# A helical minibinder for a lipocalin-like protein

The target was a lipocalin-like domain-containing protein from *Brachyspira hampsonii*, possibly one domain of it: MLKKLLITSLLFTALFTLSCEKLKEAAGTVTGSVTGIESTYAGTWNLDLNNSASQLASSTITINNDGSMVFNYVVGKKNITFASSEILKIGNMYVATHKETVTSTSSSQEVKYSLNMTFNTTVTPNTVEVTYNEGNETDGTYYKGTFIKQ

The starting binder had three helices: QQPISMEEIKDLIEKAIESAQNGSEDGKYAIPKLIIKFADEIIELQKEIEKLEDKKDDDETTTTTITTYATNIESLEQAAQQLAQLYQQLQQQ

The two are predicted to dock like this:
Amino acid sequence: MLKKLLITSLLFTALFTLSCEKLKEAAGTVTGSVTGIESTYAGTWNLDLNNSASQLASSTITINNDGSMVFNYVVGKKNITFASSEILKIGNMYVATHKETVTSTSSSQEVKYSLNMTFNTTVTPNTVEVTYNEGNETDGTYYKGTFIKQ
Amino acid sequence: QQPISMEEIKDLIEKAIESAQNGSEDGKYAIPKLIIKFADEIIELQKEIEKLEDKKDDDETTTTTITTYATNIESLEQAAQQLAQLYQQLQQQ
């Protein structure tokens, strides 16, 4: 069981590593990924705490018709807006990233906020699986959750 | 601002996949973390291309730099797409 999973992953790694350059040449149209979120997903999405990290409790995602998005991170007391130019569609996943300069009385620091989002429209109500990240690459905080369309 | 080489992209992918398979707390976000890193690089390179285009400088050096950045974006997009597909498959197991 575990060996089969490892062998499968090694096979994917080998194929993926070998074909990156080939896919670049063959794909031709793997471009234009900065799209914002499609308007079909517009609306308010609320955290389902039963399937989510407690750190995301009461959080919401609001997707606007213009492709932008607002993440209300309630526990973190932050309201983060992602412009459509900060949101990529990569396969079936949307990736949103936003940088802010946080200025204190003595310093300023850059903080990165990110969401990985995978929508599921085969269920009712529709859901989105989300991974939230804040911080720098080495010290980032990650929380996973499921949001449900209202 | 530094382009990521294809060799580095492949190395990062291999390490992220290895980390995801070891089952540790650190490894469970390795693939999403790398997808975020590649997305951030794509956005930054697009901003750099826009800056160079706004200068309206058509010399050979500027054109070569824009072409290099655009090629790097395509590689990162393809790599991120394959990682997203792999991650989805791993989540179903």
């Amino acid at each position: 069981m575990l060996k089969k999973l490892l062998i499968t992953s090694l096979l994917f790694t080998a194929l993926f590593t070998l074909s990156c350059e080939k896919l670049k040449e063959a794909a031709g149209t793997v471009t234009g990924s900065v799209t914002g979120i499609e308007s079909t997903y517009a609306g308010t999405w609320n955290l389902d705490l039963n399937n989510s990290a407690s750190q995301l409790a009461s959080s919401t995602i609001t997707i606007n018709n213009d492709g932008s998005m607002v993440f209300n991170y309630v526990v973190g007391k932050k309201n983060i807006t992602f412009a459509s130019s900060e949101i990529l569609k990569i396969g079936n996943m949307y990736v949103a990233t936003h940088k802010e300069t946080v200025t204190s009385t003595s310093s300023s620091q850059e903080v990165k906020y990110s969401l990985n989002m995978t929508f599921n429209t085969t269920v009712t109500p529709n859901t989105v699986e989300v991974t939230y990240n804040e911080g720098n690459e080495t010290d980032g905080t990650y929380y996973k959750g499921t949001f449900i369309k209202q | 601002q530094q382009p990521i080489s294809m060799e580095e992209i492949k190395d990062l992918i291999e390490k992220a996949i290895e980390s995801a398979q070891n089952g540790s707390e650190d490894g469970k976000y390795a693939i999403p973390k790398l997808i975020i890193k590649f997305a951030d690089e794509i956005i930054e390179l697009q901003k750099e291309i826009e800056k160079l285009e706004d200068k309206k400088d058509d010399d050979e050096t500027t054109t070569t730099t824009i072409t290099t950045y655009a090629t790097n974006i395509e590689s990162l997009e393809q790599a991120a797409q394959q990682l997203a597909q792999l991650y989805q498959q791993l989540q179903q197991q």

Binder helices 2 and 3 lay across the target's strands, from Leu88 and Ile90 to Tyr142, while helix 1 met its N-terminal region. All structures and binding effects here were computed, not measured. Each variant was built on and compared with the reference, the best design so far.

## Helices 2 and 3 against the strands

The first variant combined I42V, E44H and Q88R. Ile42 had rested on target Leu88, while Glu44 and Gln88 grazed target Lys99 and Asn92, respectively. The substitutions hurt predicted binding. Val42 still reached target Leu88, but binder Ala39 no longer did, suggesting looser hydrophobic packing.

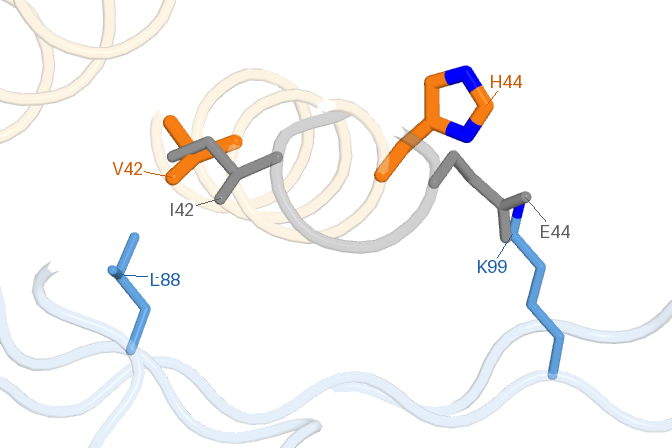
I42V and E44H near target Leu88 and Lys99, with old side chains gray, new ones orange and target residues blue. These views use one predicted model apiece and draw its polar contacts as dashes; the description keeps to bonds found in a majority of the models.

Next came Q78M, L83Y and A84F. Gln78 had leaned on target Leu23, Leu83 had no lasting partner, and Ala84 brushed target Ile90 and Met93. Predicted affinity fell sharply. The binder could not be placed reliably; two new aromatic rings may have crowded helix 3.

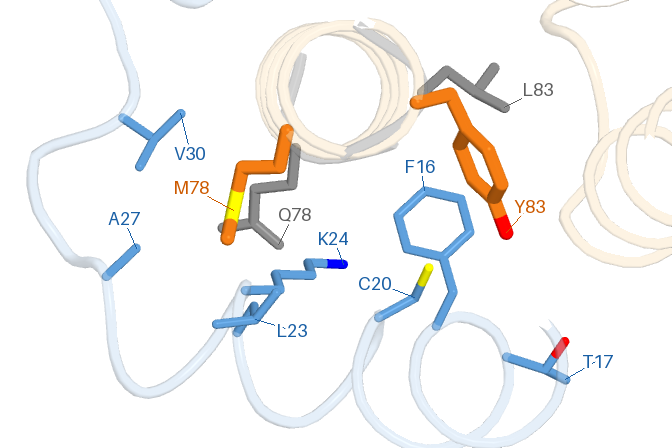
Q78M and L83Y overlaid on the reference pose, near target Phe16, Cys20 and Leu23.

In the variant with E14Q, A39G and A79K, Ala39 had sat against target Leu88 and Val95, while Glu14 and Ala79 skimmed target Thr13 and Phe16. It lost much of its predicted affinity. No dependable arrangement emerged. Glycine removes a packing methyl group and tends to destabilize helices, making A39G a plausible suspect.

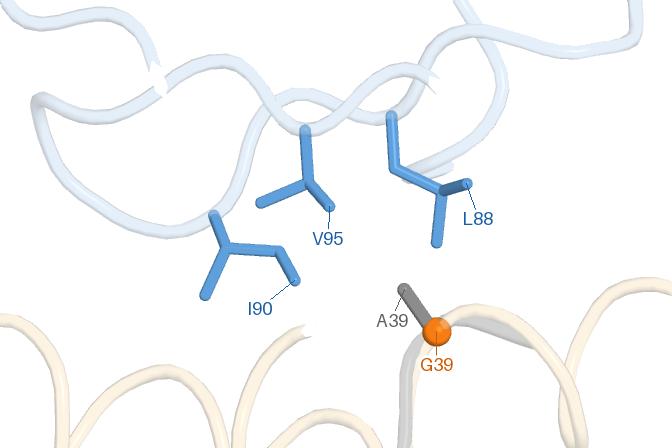
A39G overlaid on the reference pose, beside target Leu88, Ile90 and Val95.

Consider Q81E, which charged a glutamine lying on target Ile90. It left predicted binding about the same. Glu81 only grazed target Ile90 and Gly91, but the binder shifted, bringing its Gln46 and Ile73 to target Thr31, perhaps in compensation.

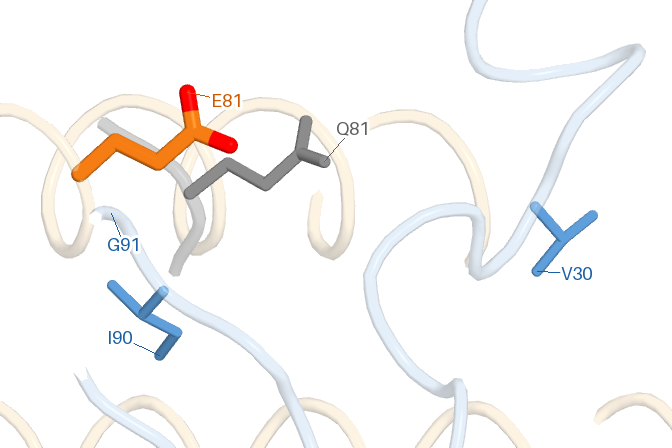
Q81E near target Val30, Ile90 and Gly91.

K10I, I43Y and E44R came together. Ile43 had contacted target Glu86 and Leu88; Lys10 and Glu44 lightly touched target Thr17 and Lys99. Computed affinity went down. Tyr43 kept only Leu88, and the binder moved, its Asp40 trading target Lys99 for Lys112. The ring may have been too bulky.

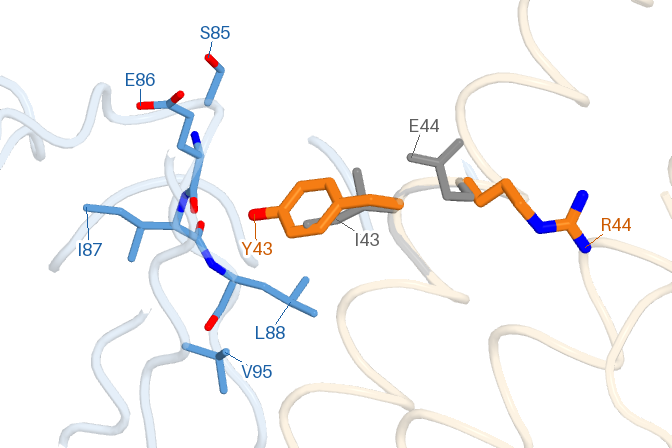
I43Y and E44R near target Glu86 and Leu88, with the old binder overlaid on the new pose.

Another variant carried I43L, A70E and A84V. Ile43 had lain on target Glu86 and Leu88, Ala70 had no regular partner, and Ala84 just reached target Ile90 and Met93. It gained predicted affinity and became the reference. Leu43 kept both partners, Glu70 found none, and Val84 settled onto Ile90 and Met93. Fuller hydrophobic packing there was a likely cause, although no substitution was tested alone.

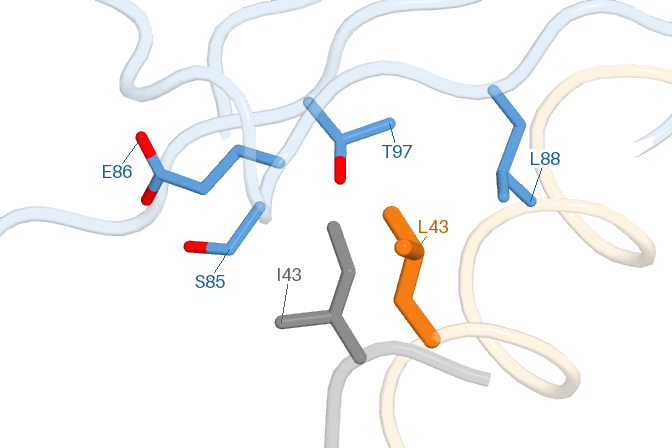
I43L beside target Glu86, Leu88 and Thr97.

## The patch around target Ile90 and Met93

I9V, I35V and L90A shortened three side chains, of which only Ile35 had a steady target partner, Met93. The trimming hurt predicted binding. Val35 merely skimmed target Ile90, Met93 and Val95, so it was probably too short; the other substitutions might have weakened the binder's own packing.

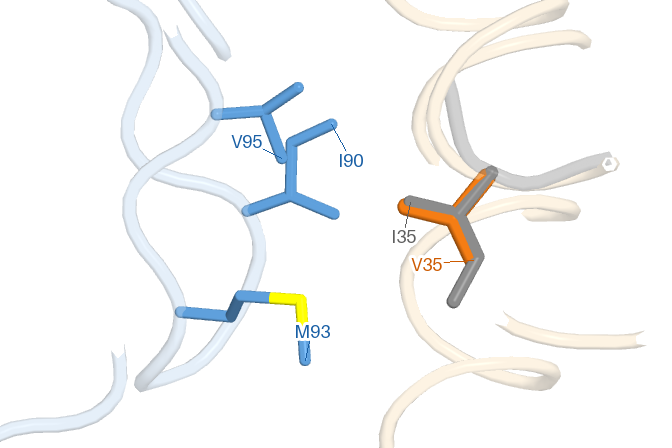
I35V facing target Ile90, Met93 and Val95.

Q46V, Q81M and V84I followed. Gln46 had grazed target Leu88, Gln81 lay on target Ile90, and Val84 on both Ile90 and Met93. Computed affinity dropped steeply. Met81 and Ile84 retained those partners and Val46 lost only a faint touch, so the contacts did not explain the drop.

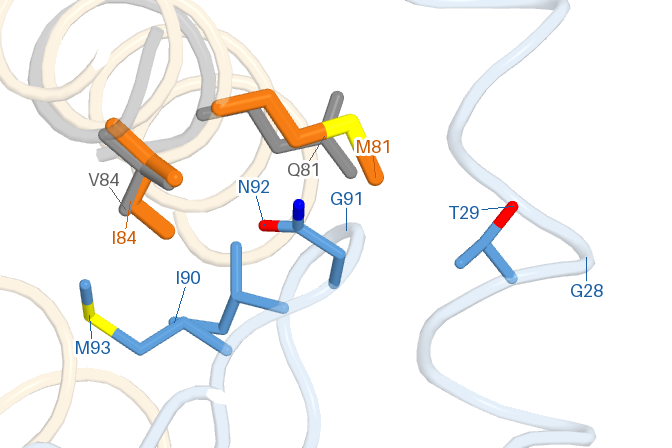
V84I and Q81M near target Ile90, Gly91 and Met93.

With I42S, A80L and Q81Y, the replaced Ile42 had covered target Leu88, and Ala80 and Gln81 had covered target Ile90. This variant lost predicted affinity. Leu80 stayed on Ile90, Tyr81 turned to target Val30, and Ser42 scarcely reached Leu88. A small polar residue was probably a poor cover for leucine.

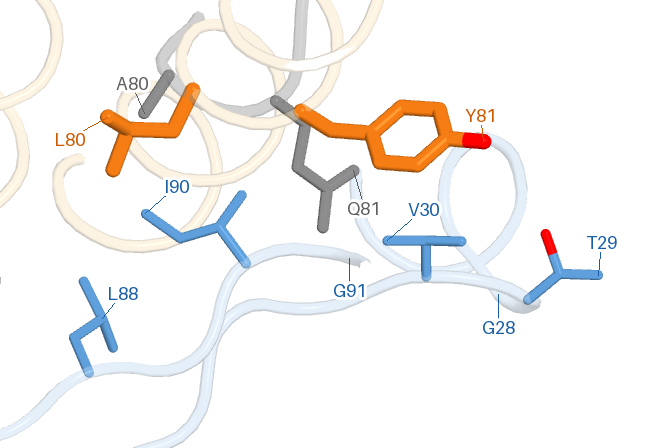
Q81Y and A80L near target Val30, Leu88 and Ile90.

Now take V84F alone, replacing the valine on target Ile90 and Met93. It badly hurt predicted binding. Phe84 left Ile90, lying instead on target Asn92, Met93 and Thr118. The binder shifted, losing hydrogen bonds from its Lys33 and Gln88 to target Glu137 and Asn92. The ring apparently did not fit, consistent with the earlier variant containing A84F.

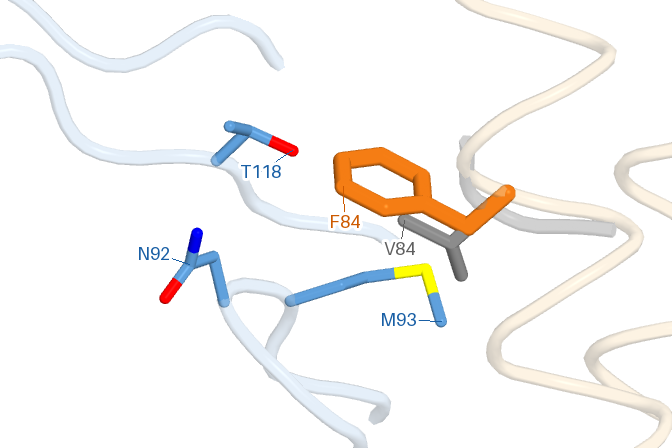
V84F near target Asn92, Met93 and Thr118, with the old binder overlaid on the new pose.

## Charged positions and the rim

D40E lengthened an aspartate that had formed a salt bridge with target Lys99. Computed affinity rose, and this variant became the reference. Glu40 lay against target Thr97 and paired with target Lys112; the extra methylene probably allowed packing and charge pairing together. Binder Gln21 also gained a hydrogen bond to the backbone of target Lys4.

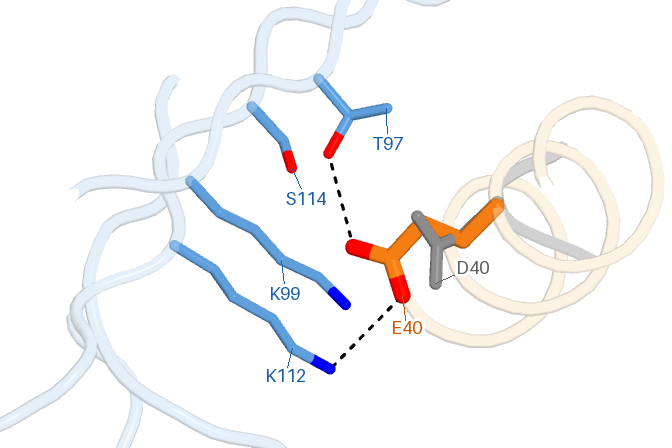
D40E among target Thr97, Lys99, Lys112 and Ser114.

Q21K replaced that glutamine, which also hydrogen-bonded to target Thr8. The variant roughly kept its predicted affinity. Lys21 only brushed target Leu5, suggesting that those peripheral bonds contributed little.

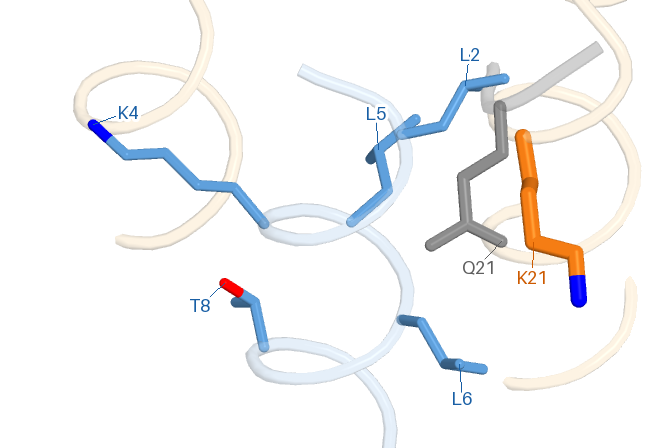
Q21K near target Lys4, Leu5 and Thr8.

Consider D26A, Y29H and Q46I. Asp26 had no stable contact, Tyr29 spanned target Thr131, Tyr142 and Lys144, and Gln46 skimmed target Ser33 and its surroundings. Predicted binding hardly changed. In a shifted pose, His29 retained only Tyr142 and Ile46 grazed Ser33. A smaller ring at position 29 apparently sufficed.

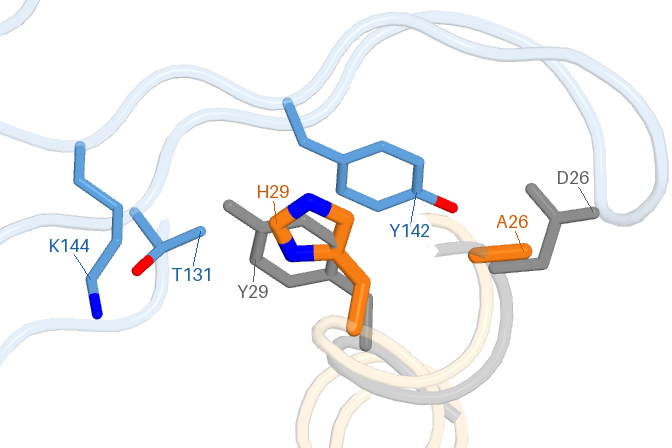
Y29H and D26A, with target Thr131, Tyr142 and Lys144.

Q46I returned with E53K and A79G. Of the old residues, only Gln46 had touched the target, and lightly. Computed affinity stayed about level. The new side chains and Gly79 made only glancing contacts, although binder Glu74 reached target Val30. These positions seemed marginal to the interface.

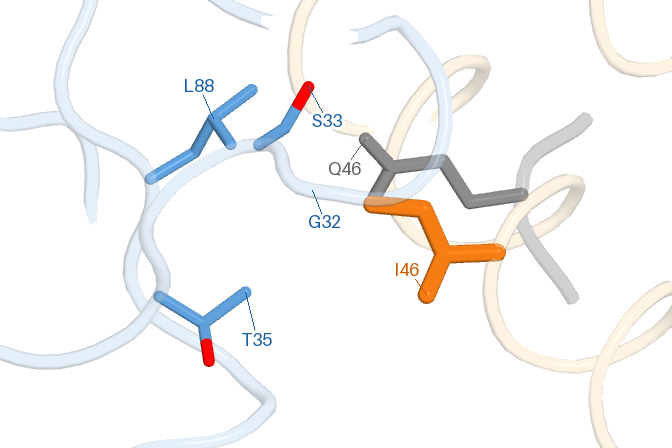
Q46I near target Gly32, Ser33, Thr35 and Leu88.

K33P, E40R and Q93K came next. Lys33 had hydrogen-bonded to target Glu137's backbone and rested on target Tyr142, Glu40 engaged target Thr97 and Lys112, and Gln93 was free. The variant lost predicted affinity. Arg40 bonded to target Ser114 and Glu137 but sat near the like-charged Lys112. Pro33 lacked the hydrogen bond, and the shifted binder's Tyr29 left target Thr131 and Tyr142. Either repulsion or a proline-distorted helix could have contributed.

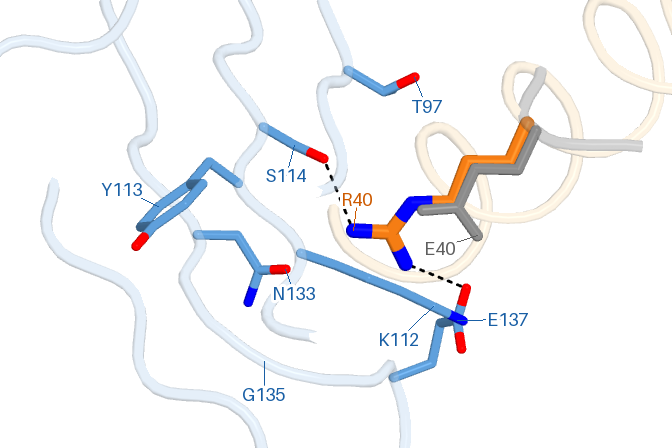
E40R near target Thr97, Lys112, Ser114 and Glu137.

Take E14S, at a helix 1 position without a persistent target partner. It made little difference to predicted binding. Ser14 found no partner either. The binder shifted toward target Phe12 and Phe16, with no evident benefit.

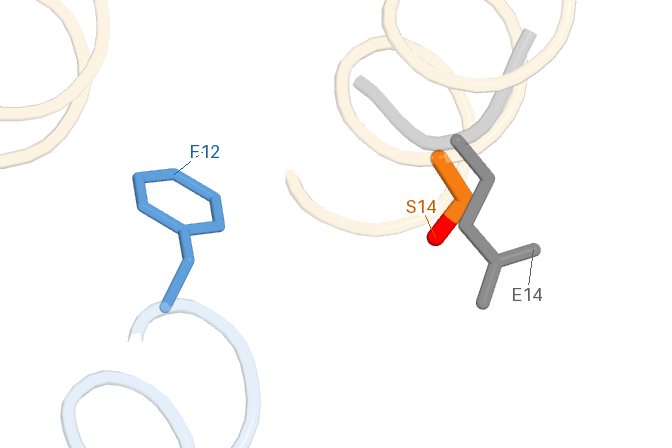
E14S with target Phe12.

## Acidic side chains on the strand face

K10E accompanied two reversions, E40D and E70A. Only Glu40 had held the target steadily, through Thr97 and Lys112. Computed affinity declined. Asp40 merely grazed target Thr97, Lys99 and Lys112, supporting the inference that this position needed glutamate's reach.

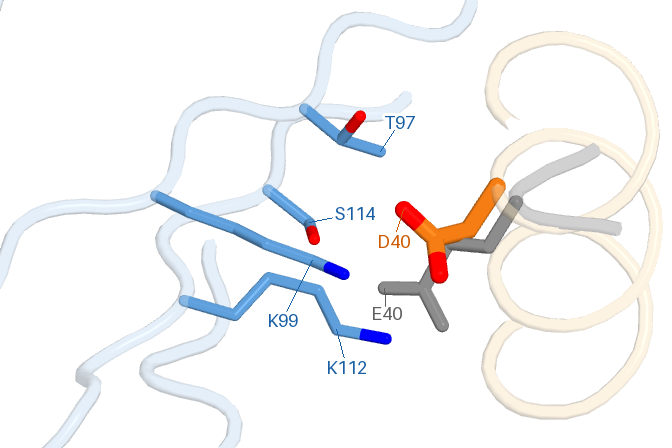
E40D among target Thr97, Lys99, Lys112 and Ser114.

K10D, P32D and L86P were combined. Pro32 had made a backbone hydrogen bond with target Asn116; Lys10 and Leu86 had no lasting partners. The variant gained predicted affinity and became the reference. Asp32 kept that bond, added hydrogen bonds to target Asn116 and Thr131, and lay against Thr131 and Tyr142. As the binder shifted, its Tyr87 also bonded to target Thr131, while its Lys33 left target Tyr142. This polar network was a likely cause, though Asp10 and Pro86 may have helped without touching the target.

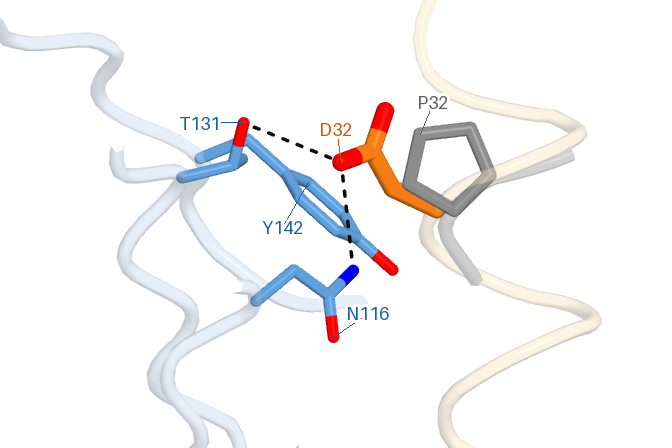
P32D beside target Asn116, Thr131 and Tyr142.

## The assembled interface

That variant was the best overall, carrying K10D, P32D, D40E, I43L, A70E, A84V and L86P. Its interface was modelled with confidence, and its predicted binding far exceeded the starting binder's.

Its sequence was: QQPISMEEIDDLIEKAIESAQNGSEDGKYAIDKLIIKFAEEILELQKEIEKLEDKKDDDETTTTTITTYETNIESLEQAAQQLVQPYQQLQQQ

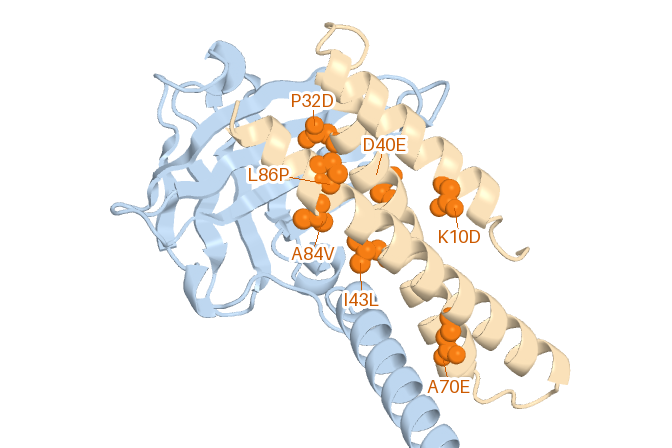
The final complex, with the target pale blue, the binder pale orange and substituted side chains as orange spheres.

The predictions favored close-fitting aliphatic residues over target Leu88, Ile90, Met93 and Val95: binder Ile35, Ala39, Ile42, Leu43, Ala80 and Val84. Beside these, they favored Glu40, long enough to reach target Lys112 across Thr97, and Asp32, accepting hydrogen bonds from target Asn116 and Thr131. Binder Ile36, Tyr87 and Gln88 extended the interface, and position 29 tolerated either tyrosine or histidine against target Tyr142.

The clearest thing to avoid was phenylalanine at binder position 84. On the weaker evidence of combined substitutions, the predictions also disfavored smaller residues at 35, 39 and 42, tyrosine at 43, proline at 33 and a positive charge at 40.